# Mutating a minibinder against a bacterial N-acetyltransferase domain

The target is a bacterial N-acetyltransferase domain-containing protein.

Target sequence: MTKTMIRLASEQDAEKLQQLMHEAFTPLRELGIDWPSINANLDAVKENIDKNTTFVMTIDDEIISTITVRYPWGSVKSISGYPFVWWFATNPEYEGKGYGSQLLTYVEEAFLRDTLKSAAVTLGTSARLHPWLLKIYEKRGYEIYSEHENDDGDLGVIMRKVLIPERFDETILGQPPF

Starting binder: MKEEEAKKVMKELQKEEEKEWQQGIDLFEIKDKMEETLKEKFGEMNEEILEIFNKALKELFEKFFEKLKKKQ

In silico complex, binder last:
């Protein structure tokens, strides 16, 4: 039985995280998708860890998956009024085994819903260049609430998932700055 | 300096909000309480103080997570 562990990242993880994301995002890069995470240099990875909350999943101390939560009031311009998931990557050698899904569920439920009492979570994806990611998120309960046409012809979408229905306020989702 | 004073205020606020967090308040309530106190002490929040504020919140939320994880 494979033993996984989830913990917070620290600056010590930055080099390994950079490599993991670079390898994991190769298919997106080949599709022409140009997100900040896809070619992040080491300083960008360190800044992300410093300013946001980054989780890693490990097997035998090897980082196999990662997710970052950005808060709506952070120093980086807010994309939504609820916490925003970005820099979500799973090591290609471990794909198709549910590890990424387990990490995302942990962040949604243990951290955002149960610890922070966040009524919702949001994320962005490509609706035109990478539509199967959109379908994956829709199956998990995410719904599109904003769309933005990019200069390269891709349709960027922002999606939300309600975590605590009785606390959810649709008006605080807001409009993305782009 | 204002930056050093802001960091000290943020550490004190982190301790206060940690004590009250178990009452079931959410991340927006915590953020609003800390922001209000900073505005009272410094008036407007320039980029440096805003950065200190945002980092203090993130550290606090991570601390809440680590405390719950240890209880389990």
């Amino acid at each position: 039985m494979t033993k996984t562990m989830i913990r917070l990242a620290s600056e010590q993880d930055a080099e390994k995280l950079q490599q993991l994301m670079h390898e994991a995002f190769t298919p997106l890069r080949e599709l022409g998708i140009d997100w900040p995470s896809i070619n992040a240099n080491l300083d960008a990875v360190k800044e992300n860890i410093d300013k946001n909350t980054t989780f890693v999943m490990t097997i035998d101390d090897e980082i196999i998956s990662t997710i970052t939560v950005r808060y709506p009031w952070g120093s980086v311009k807010s994309i939504s009024g609820y916490p925003f998931v970005w820099w979500f990557a799973t090591n290609p050698e471990y794909e198709g085994k549910g590890y990424g899904s387990q990490l995302l569920t942990y962040v949604e439920e243990a951290f955002l819903r149960d610890t922070l009492k966040s009524a919702a979570v949001t994320l962005g994806t490509s609706a035109r260049l990478h539509p199967w990611l959109l379908k994956i998120y829709e199956k998990r309960g995410y719904e599109i609430y904003s769309e933005h046409e990019n200069d390269d012809g891709d349709l960027g979408v922002i999606m939300r998932k309600v975590l605590i229905p009785e606390r959810f306020d649709e008006t605080i989702l807001g409009q993305p700055p782009f | 300096m204002k930056e050093e004073e802001a960091k000290k205020v943020m550490k004190e606020l982190q301790k206060e909000e940690e004590k009250e967090w178990q009452q079931g308040i959410d991340l927006f309530e915590i953020k609003d309480k800390m922001e209000e106190t900073l505005k009272e002490k410094f008036g407007e929040m320039n980029e440096e103080i805003l950065e200190i504020f945002n980092k203090a919140l993130k550290e606090l939320f991570e601390k809440f997570f680590e405390k719950l994880k240890k209880k389990q």

All structures and outcomes here are computed predictions about the interface, not measurements.

## Trial 1

The binder takes threonine in place of Lys58, lysine in place of Phe61 and glutamine in place of Phe65. Lys58 hydrogen-bonds to the target's backbone at Ile49 and Asn52. Phe61 lies against the target's Tyr71, Trp73 and Leu116, and Phe65 against its Leu8, Phe55, Tyr106 and Phe111.

The prediction is that these mutations may render the binder far less potent than the starting design. No reliable pose emerges, plausibly because polar side chains now face two hydrophobic patches.

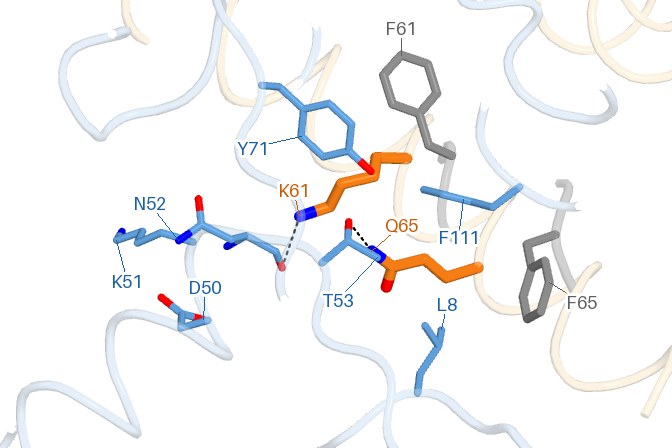
Lysine in place of Phe61 and glutamine in place of Phe65, with old side chains gray, new ones orange and target residues, including Tyr71 and Phe111, blue. Dashes in these pictures mark polar contacts in a single prediction; a bond that most other predictions lack is treated as absent in the text.

## Trial 2

Next come glutamate in place of Asp26, tryptophan in place of Phe28 and valine in place of Phe65. Asp26 forms a salt bridge with target Arg167, Phe28 touches target Trp73, Tyr82 and Ile172, and Phe65 covers the patch around target Phe55.

Predicted affinity falls sharply. Glu26 keeps the bridge, but Trp28 trades the target's Ile172 for Pro72 and Pro83, and Val65 misses its Tyr106. Valine may be too small for that patch.

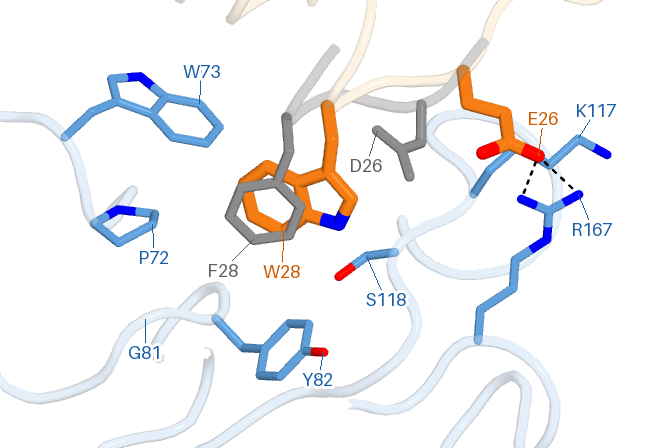
Tryptophan in place of Phe28 and glutamate in place of Asp26, near target Trp73, Tyr82 and Arg167.

## Trial 3

The binder's third helix gets lysine in place of Glu51, glutamate in place of Lys55 and methionine in place of Lys58. Glu51 and Lys55 pair with the target's Lys51 and Asp50 respectively, while Lys58 bonds to the nearby target backbone.

Given these mutations, the binder is expected to bind far worse. Both salt bridges disappear, the new lysine faces the target's Lys51, and methionine keeps the packing without the hydrogen bonds. Spoiled polar complementarity is the likely cause.

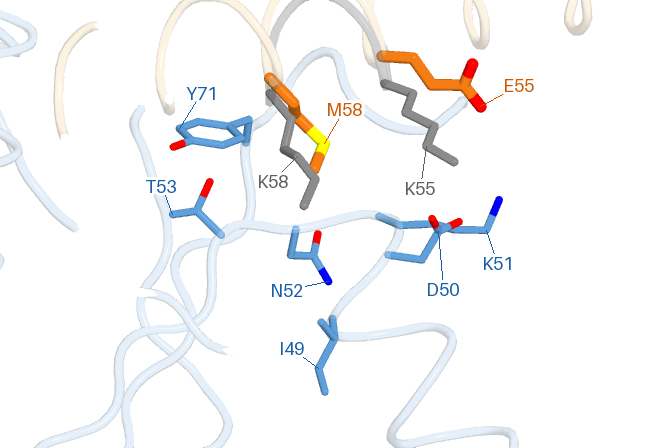
Methionine in place of Lys58 and glutamate in place of Lys55, near target Asp50, Lys51 and Asn52.

## Trial 4

The binder's second helix takes isoleucine in place of Leu27 and aspartate in place of Phe28. Both original residues touch the target's Trp73, and Leu27 also nestles among its Pro83, Leu116 and Ser118.

With these applied, modelled binding is reduced. Ile27 loses target Pro83, and Asp28 exchanges the ring's packing for a salt bridge to target Arg167, which probably does not repay the lost hydrophobic burial.

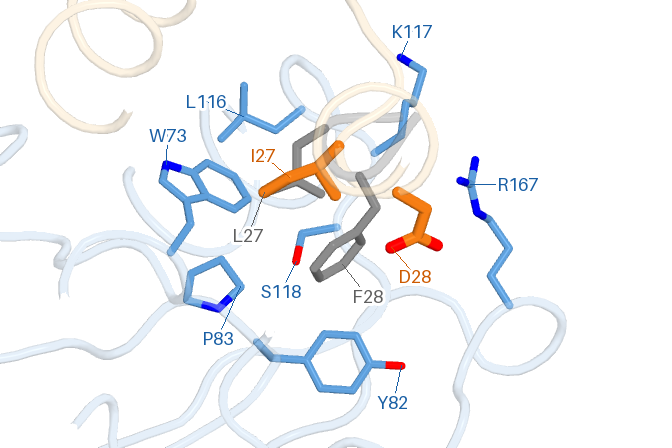
Isoleucine in place of Leu27 and aspartate in place of Phe28, near target Trp73, Pro83 and Arg167.

## Trial 5

Here we have glutamine in place of Lys55, histidine in place of Leu57 and leucine in place of Phe61. Lys55 pairs with target Asp50, and the other two lean on target Trp73.

Assessed against the target, this variant shows a large loss in computed affinity. His57 hydrogen-bonds to Trp73, but Leu61 no longer reaches that ring and the salt bridge is gone. Thinner packing around the tryptophan may contribute.

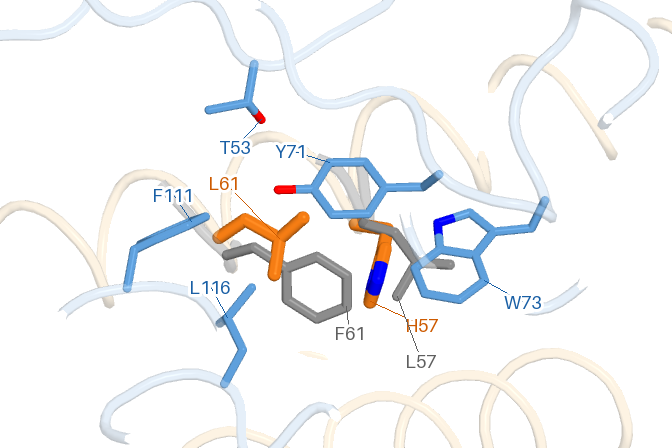
Leucine in place of Phe61 and histidine in place of Leu57, near target Tyr71, Trp73 and Leu116.

## Trial 6

This trial puts leucine in place of Asp26, threonine in place of Asn54 and methionine in place of Phe61. Asp26 pairs with target Arg167, Asn54 bonds to the backbone of target Trp73, and Phe61 touches that tryptophan's ring.

These mutations may leave the binder much less potent, according to the prediction. The pose is too uncertain for contacts to tell us why.

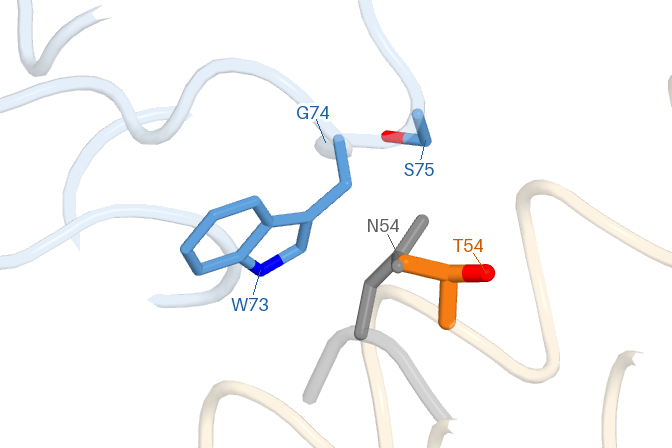
Threonine in place of Asn54, laid onto the earlier design's pose beside target Trp73, Gly74 and Ser75.

## Trial 7

The mutations are phenylalanine in place of Leu57, which touches target Trp73, and histidine in place of Glu62, which touches the target's Leu8 and hydrogen-bonds to its Thr53.

Computed affinity is well down. Both new residues keep those partners, although binder Asn54 moves its hydrogen bond from target Trp73 to target Lys51 and some packing elsewhere is lost. The contacts do not really explain so large a drop.

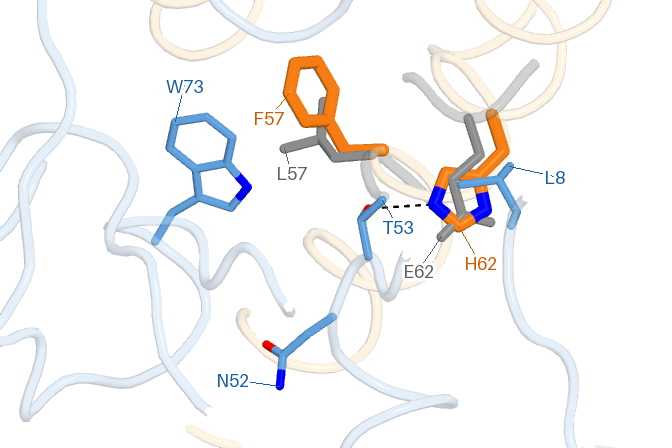
Histidine in place of Glu62 and phenylalanine in place of Leu57, near target Leu8, Thr53 and Trp73.

## Trial 8

Two leucines flanking target Trp73 change together, with isoleucine in place of Leu27 and phenylalanine in place of Leu57.

If the binder carries this pair, it is predicted to bind far worse. Ile27 misses the target's Pro83 and Ser118, and binder Asn54 leaves Trp73. Asn54 loses its bond to Trp73 in both Phe57 variants, suggesting that the larger ring crowds this spot.

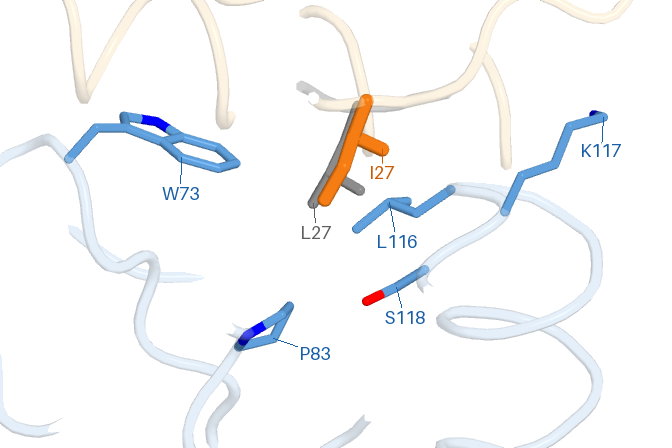
Isoleucine in place of Leu27, near target Trp73, Pro83 and Ser118.

## Trial 9

Now the binder has asparagine in place of Lys58, leucine in place of Phe61 and aspartate in place of Lys69. Lys58 bonds to the target backbone at Ile49 and Asn52, Lys69 does so at Ile6, and Phe61 sits among target Tyr71, Trp73 and Leu116.

With these in place, predicted binding is greatly reduced. Asn58 bonds to the backbone of target Lys51 instead, Asp69 only grazes Ile6, and Leu61 loses Trp73. The replacements may simply lack reach.

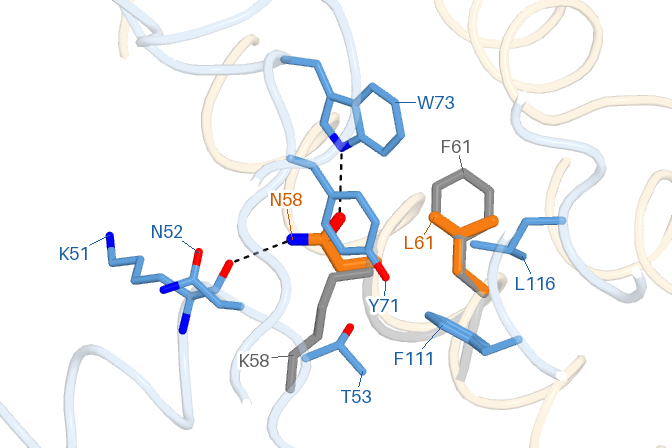
Asparagine in place of Lys58 and leucine in place of Phe61, near target Lys51, Tyr71 and Trp73.

## Trial 10

This variant has histidine in place of Phe28, tyrosine in place of Lys31 and isoleucine in place of Phe65. Phe28 and Lys31 both touch target Trp73, while Phe65 covers target Leu8, Phe55, Tyr106 and Phe111.

Against the target, it shows a gain in predicted affinity and becomes the best design so far, carrying all three mutations forward. His28 hydrogen-bonds to the backbone of target Gly81, and both His28 and Tyr31 reach target Phe178. Ile65 keeps the aromatic partners and swaps target Leu8 for Thr115. Rings offering both packing and polarity may suit the loops around Gly81 and Phe178, though no mutation is tested alone.

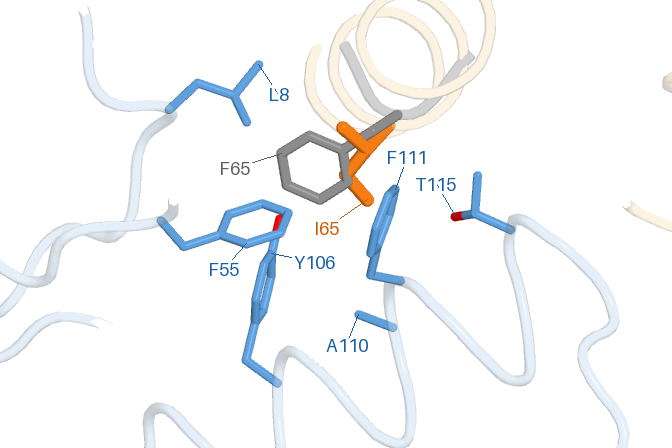
Isoleucine in place of Phe65, near target Phe55, Tyr106, Phe111 and Thr115.

## Trial 11

That design receives histidine in place of Leu57, leucine in place of Phe61 and phenylalanine in place of Ile65. The outgoing residues form a hydrophobic stripe running from target Trp73 to target Phe55.

As modelled, this may render the binder far less potent than the best design so far. Local contacts mostly survive, but Leu61 loses target Phe111, and binder Leu27 loses its backbone bond and packing with target Leu116. The damage may therefore be indirect.

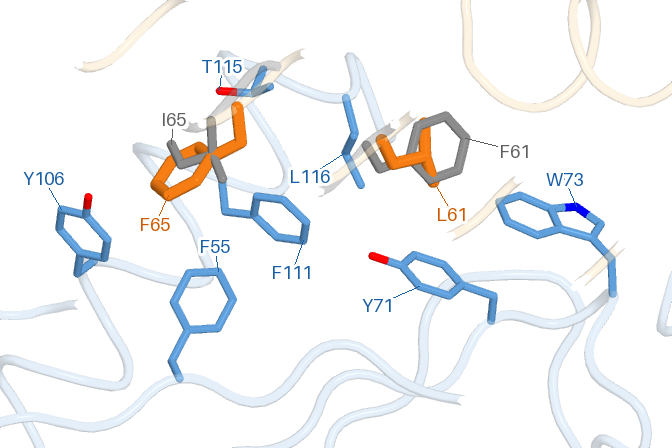
Phenylalanine in place of Ile65 and leucine in place of Phe61, near target Phe55, Trp73 and Phe111.

## Trial 12

The binder takes serine in place of Asp26 and glutamine in place of Lys55. The old residues form salt bridges with the target's Arg167 and Asp50 respectively.

Predicted affinity goes up, and both mutations are kept. Ser26 still rests on target Lys117, and Gln55 hydrogen-bonds to the backbone of Asp50. Salt bridges often barely repay the cost of desolvating their charges, which may be why neutral residues serve here.

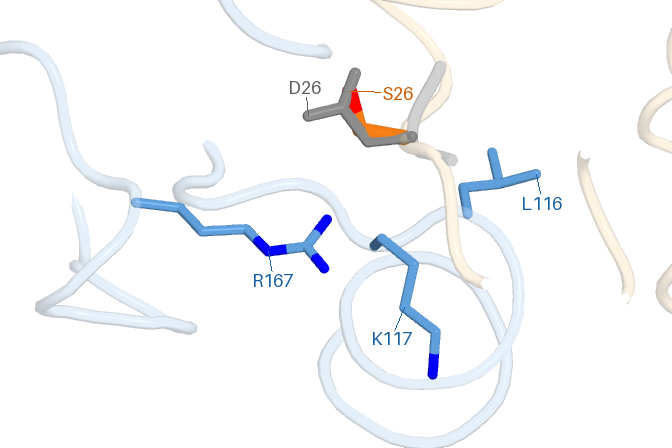
Serine in place of Asp26, near target Leu116, Lys117 and Arg167.

## Trial 13

Next are leucine in place of Met10, leucine in place of Phe61 and phenylalanine in place of Ile65. Met10 has no consistent target contact, whereas Phe61 and Ile65 meet over target Phe111.

Given these, the binder is expected to bind far worse than the best design so far. Leu10 stays off the interface, Leu61 loses target Trp73 and Phe111, and Phe65 loses target Thr115. A ring at 65 apparently cannot stand in for one at 61.

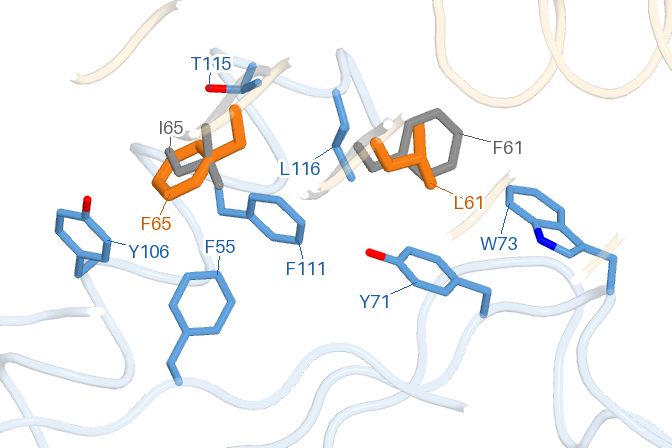
Phenylalanine in place of Ile65 and leucine in place of Phe61, near target Trp73, Phe111 and Thr115.

## Trial 14

This trial combines valine in place of Ile52, histidine in place of Leu57 and leucine in place of Phe61. Ile52 makes no lasting contact with the target, and the other two press on its Trp73.

With these applied, computed binding is much reduced. His57 stays on Trp73, but Leu61 loses both that ring and target Phe111, and the binder shifts. Every Leu61 variant has fared badly, which suggests leucine underfills the site, although other mutations always accompany it.

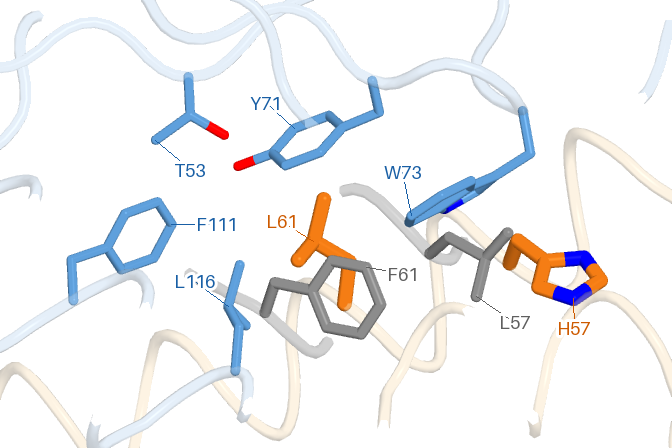
Leucine in place of Phe61 and histidine in place of Leu57, near target Tyr71, Trp73 and Phe111.

## Trial 15

The third helix gets glutamate in place of Leu50, valine in place of Leu68 and glutamine in place of Lys69. Leu50 has no regular target partner, Leu68 touches target Thr115, and Lys69 bonds to the backbone of target Ile6.

The variant shows a gain in computed affinity, so all three go forward. Gln69 keeps the Ile6 bond and adds one to target Tyr106, while Glu50 stays clear and Val68 only brushes Thr115. An amide can both donate and accept hydrogen bonds, a plausible but unisolated source of the gain.

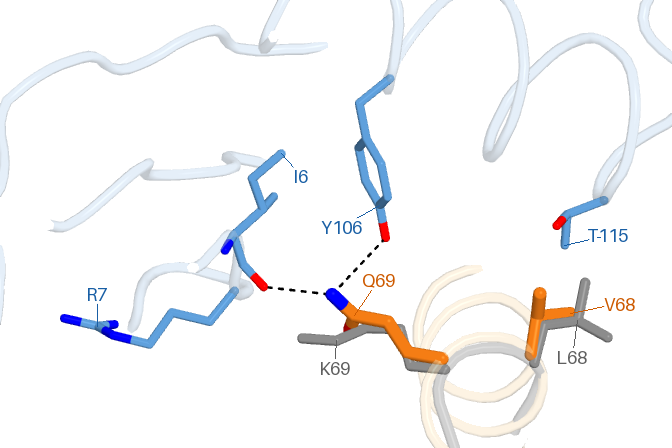
Glutamine in place of Lys69 and valine in place of Leu68, near target Ile6, Tyr106 and Thr115.

## Trial 16

Here we have phenylalanine in place of Trp21, asparagine in place of Ser26 and glycine in place of Leu27. Trp21 bonds to the backbone of target Thr115, Ser26 touches target Lys117, and Leu27 sits between target Trp73 and Leu116.

The prediction suggests a binder far less potent than the best design so far, with no dependable pose. Losing the indole's hydrogen-bond donor and the leucine's bulk probably unseats this end.

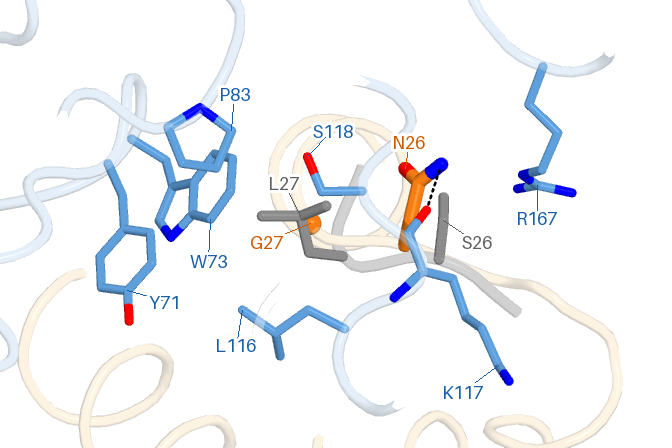
Glycine in place of Leu27 and asparagine in place of Ser26, near target Trp73, Leu116 and Lys117.

## Trial 17

The mutations are phenylalanine in place of Leu27, which contacts target Trp73, Pro83, Leu116 and Ser118, and serine in place of Val68, which skims target Thr115.

Modelled affinity drops steeply. Ser68 gains a hydrogen bond to Thr115, but Phe27 misses Pro83 and Ser118, the pose moves, and binder His28 loses target Gly81 and Tyr82. The ring seems a poor fit for leucine's niche.

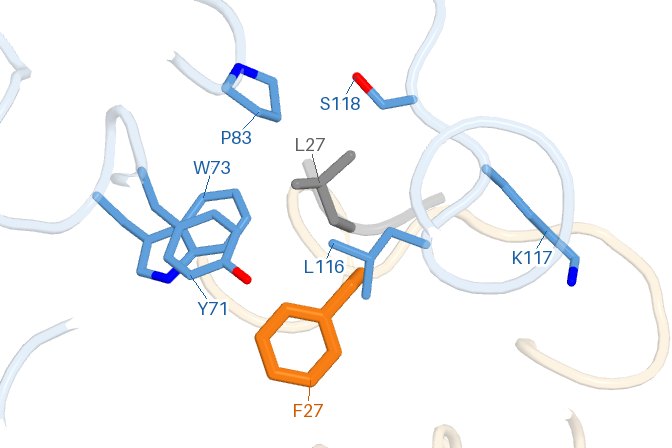
Phenylalanine in place of Leu27, near target Trp73, Pro83 and Leu116.

## Trial 18

The binder takes alanine in place of Leu27, isoleucine in place of Asn54 and lysine in place of Glu62. Leu27 fills the niche beside target Trp73, Asn54 bonds to that tryptophan's backbone, and Glu62 bonds to target Thr53.

So changed, it is predicted to bind far worse. Ala27 keeps only target Leu116, and the hydrogen bonds from 54 and 62 vanish. All three positions lose contacts, so the cost is probably shared.

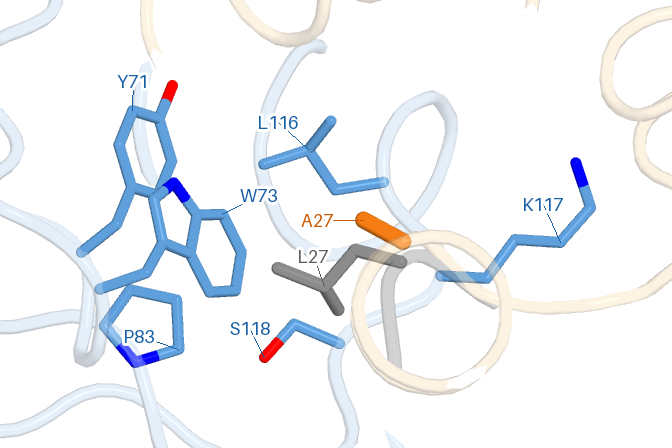
Alanine in place of Leu27, near target Trp73, Leu116 and Ser118.

## What this target wants

The overall best is the design from trial 15, which includes the mutations of trials 10 and 12 and is predicted to bind far better than the start.

Final binder: MKEEEAKKVMKELQKEEEKEWQQGISLHEIYDKMEETLKEKFGEMNEEIEEIFNQALKELFEKFIEKVQKKQ

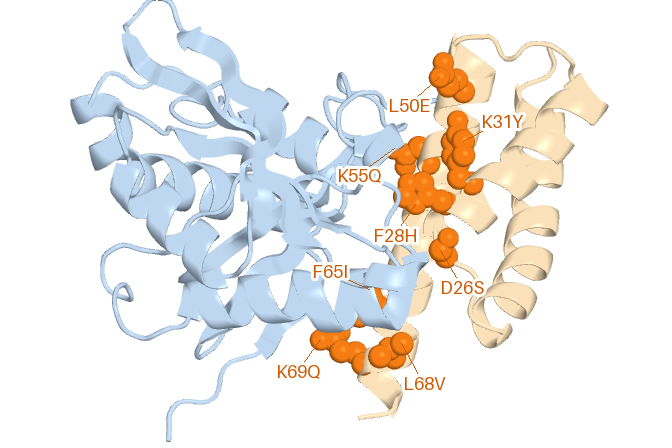
The final complex, with the target pale blue, the binder pale orange and side chains that differ from the start as orange spheres.

The predictions favor a hydrophobic collar around target Trp73, made of binder Leu27, Tyr31, Leu57 and Phe61, with Ile65 covering the target's Phe55, Tyr106 and Phe111. Around that core they favor hydrogen bonds to the target backbone from Trp21, His28, Asn54, Gln55 and Gln69. The best design also has a small polar residue at 26, retains Lys58, and keeps glutamates at 51 and 62, facing target Lys51 and Thr53.

Because mutations always come in groups, lessons about single positions remain inferences. Still, the predictions argue against reshaping Leu27, removing the ring at 61, putting a ring at 57, making 65 polar, or setting a positive charge opposite the target's Lys51.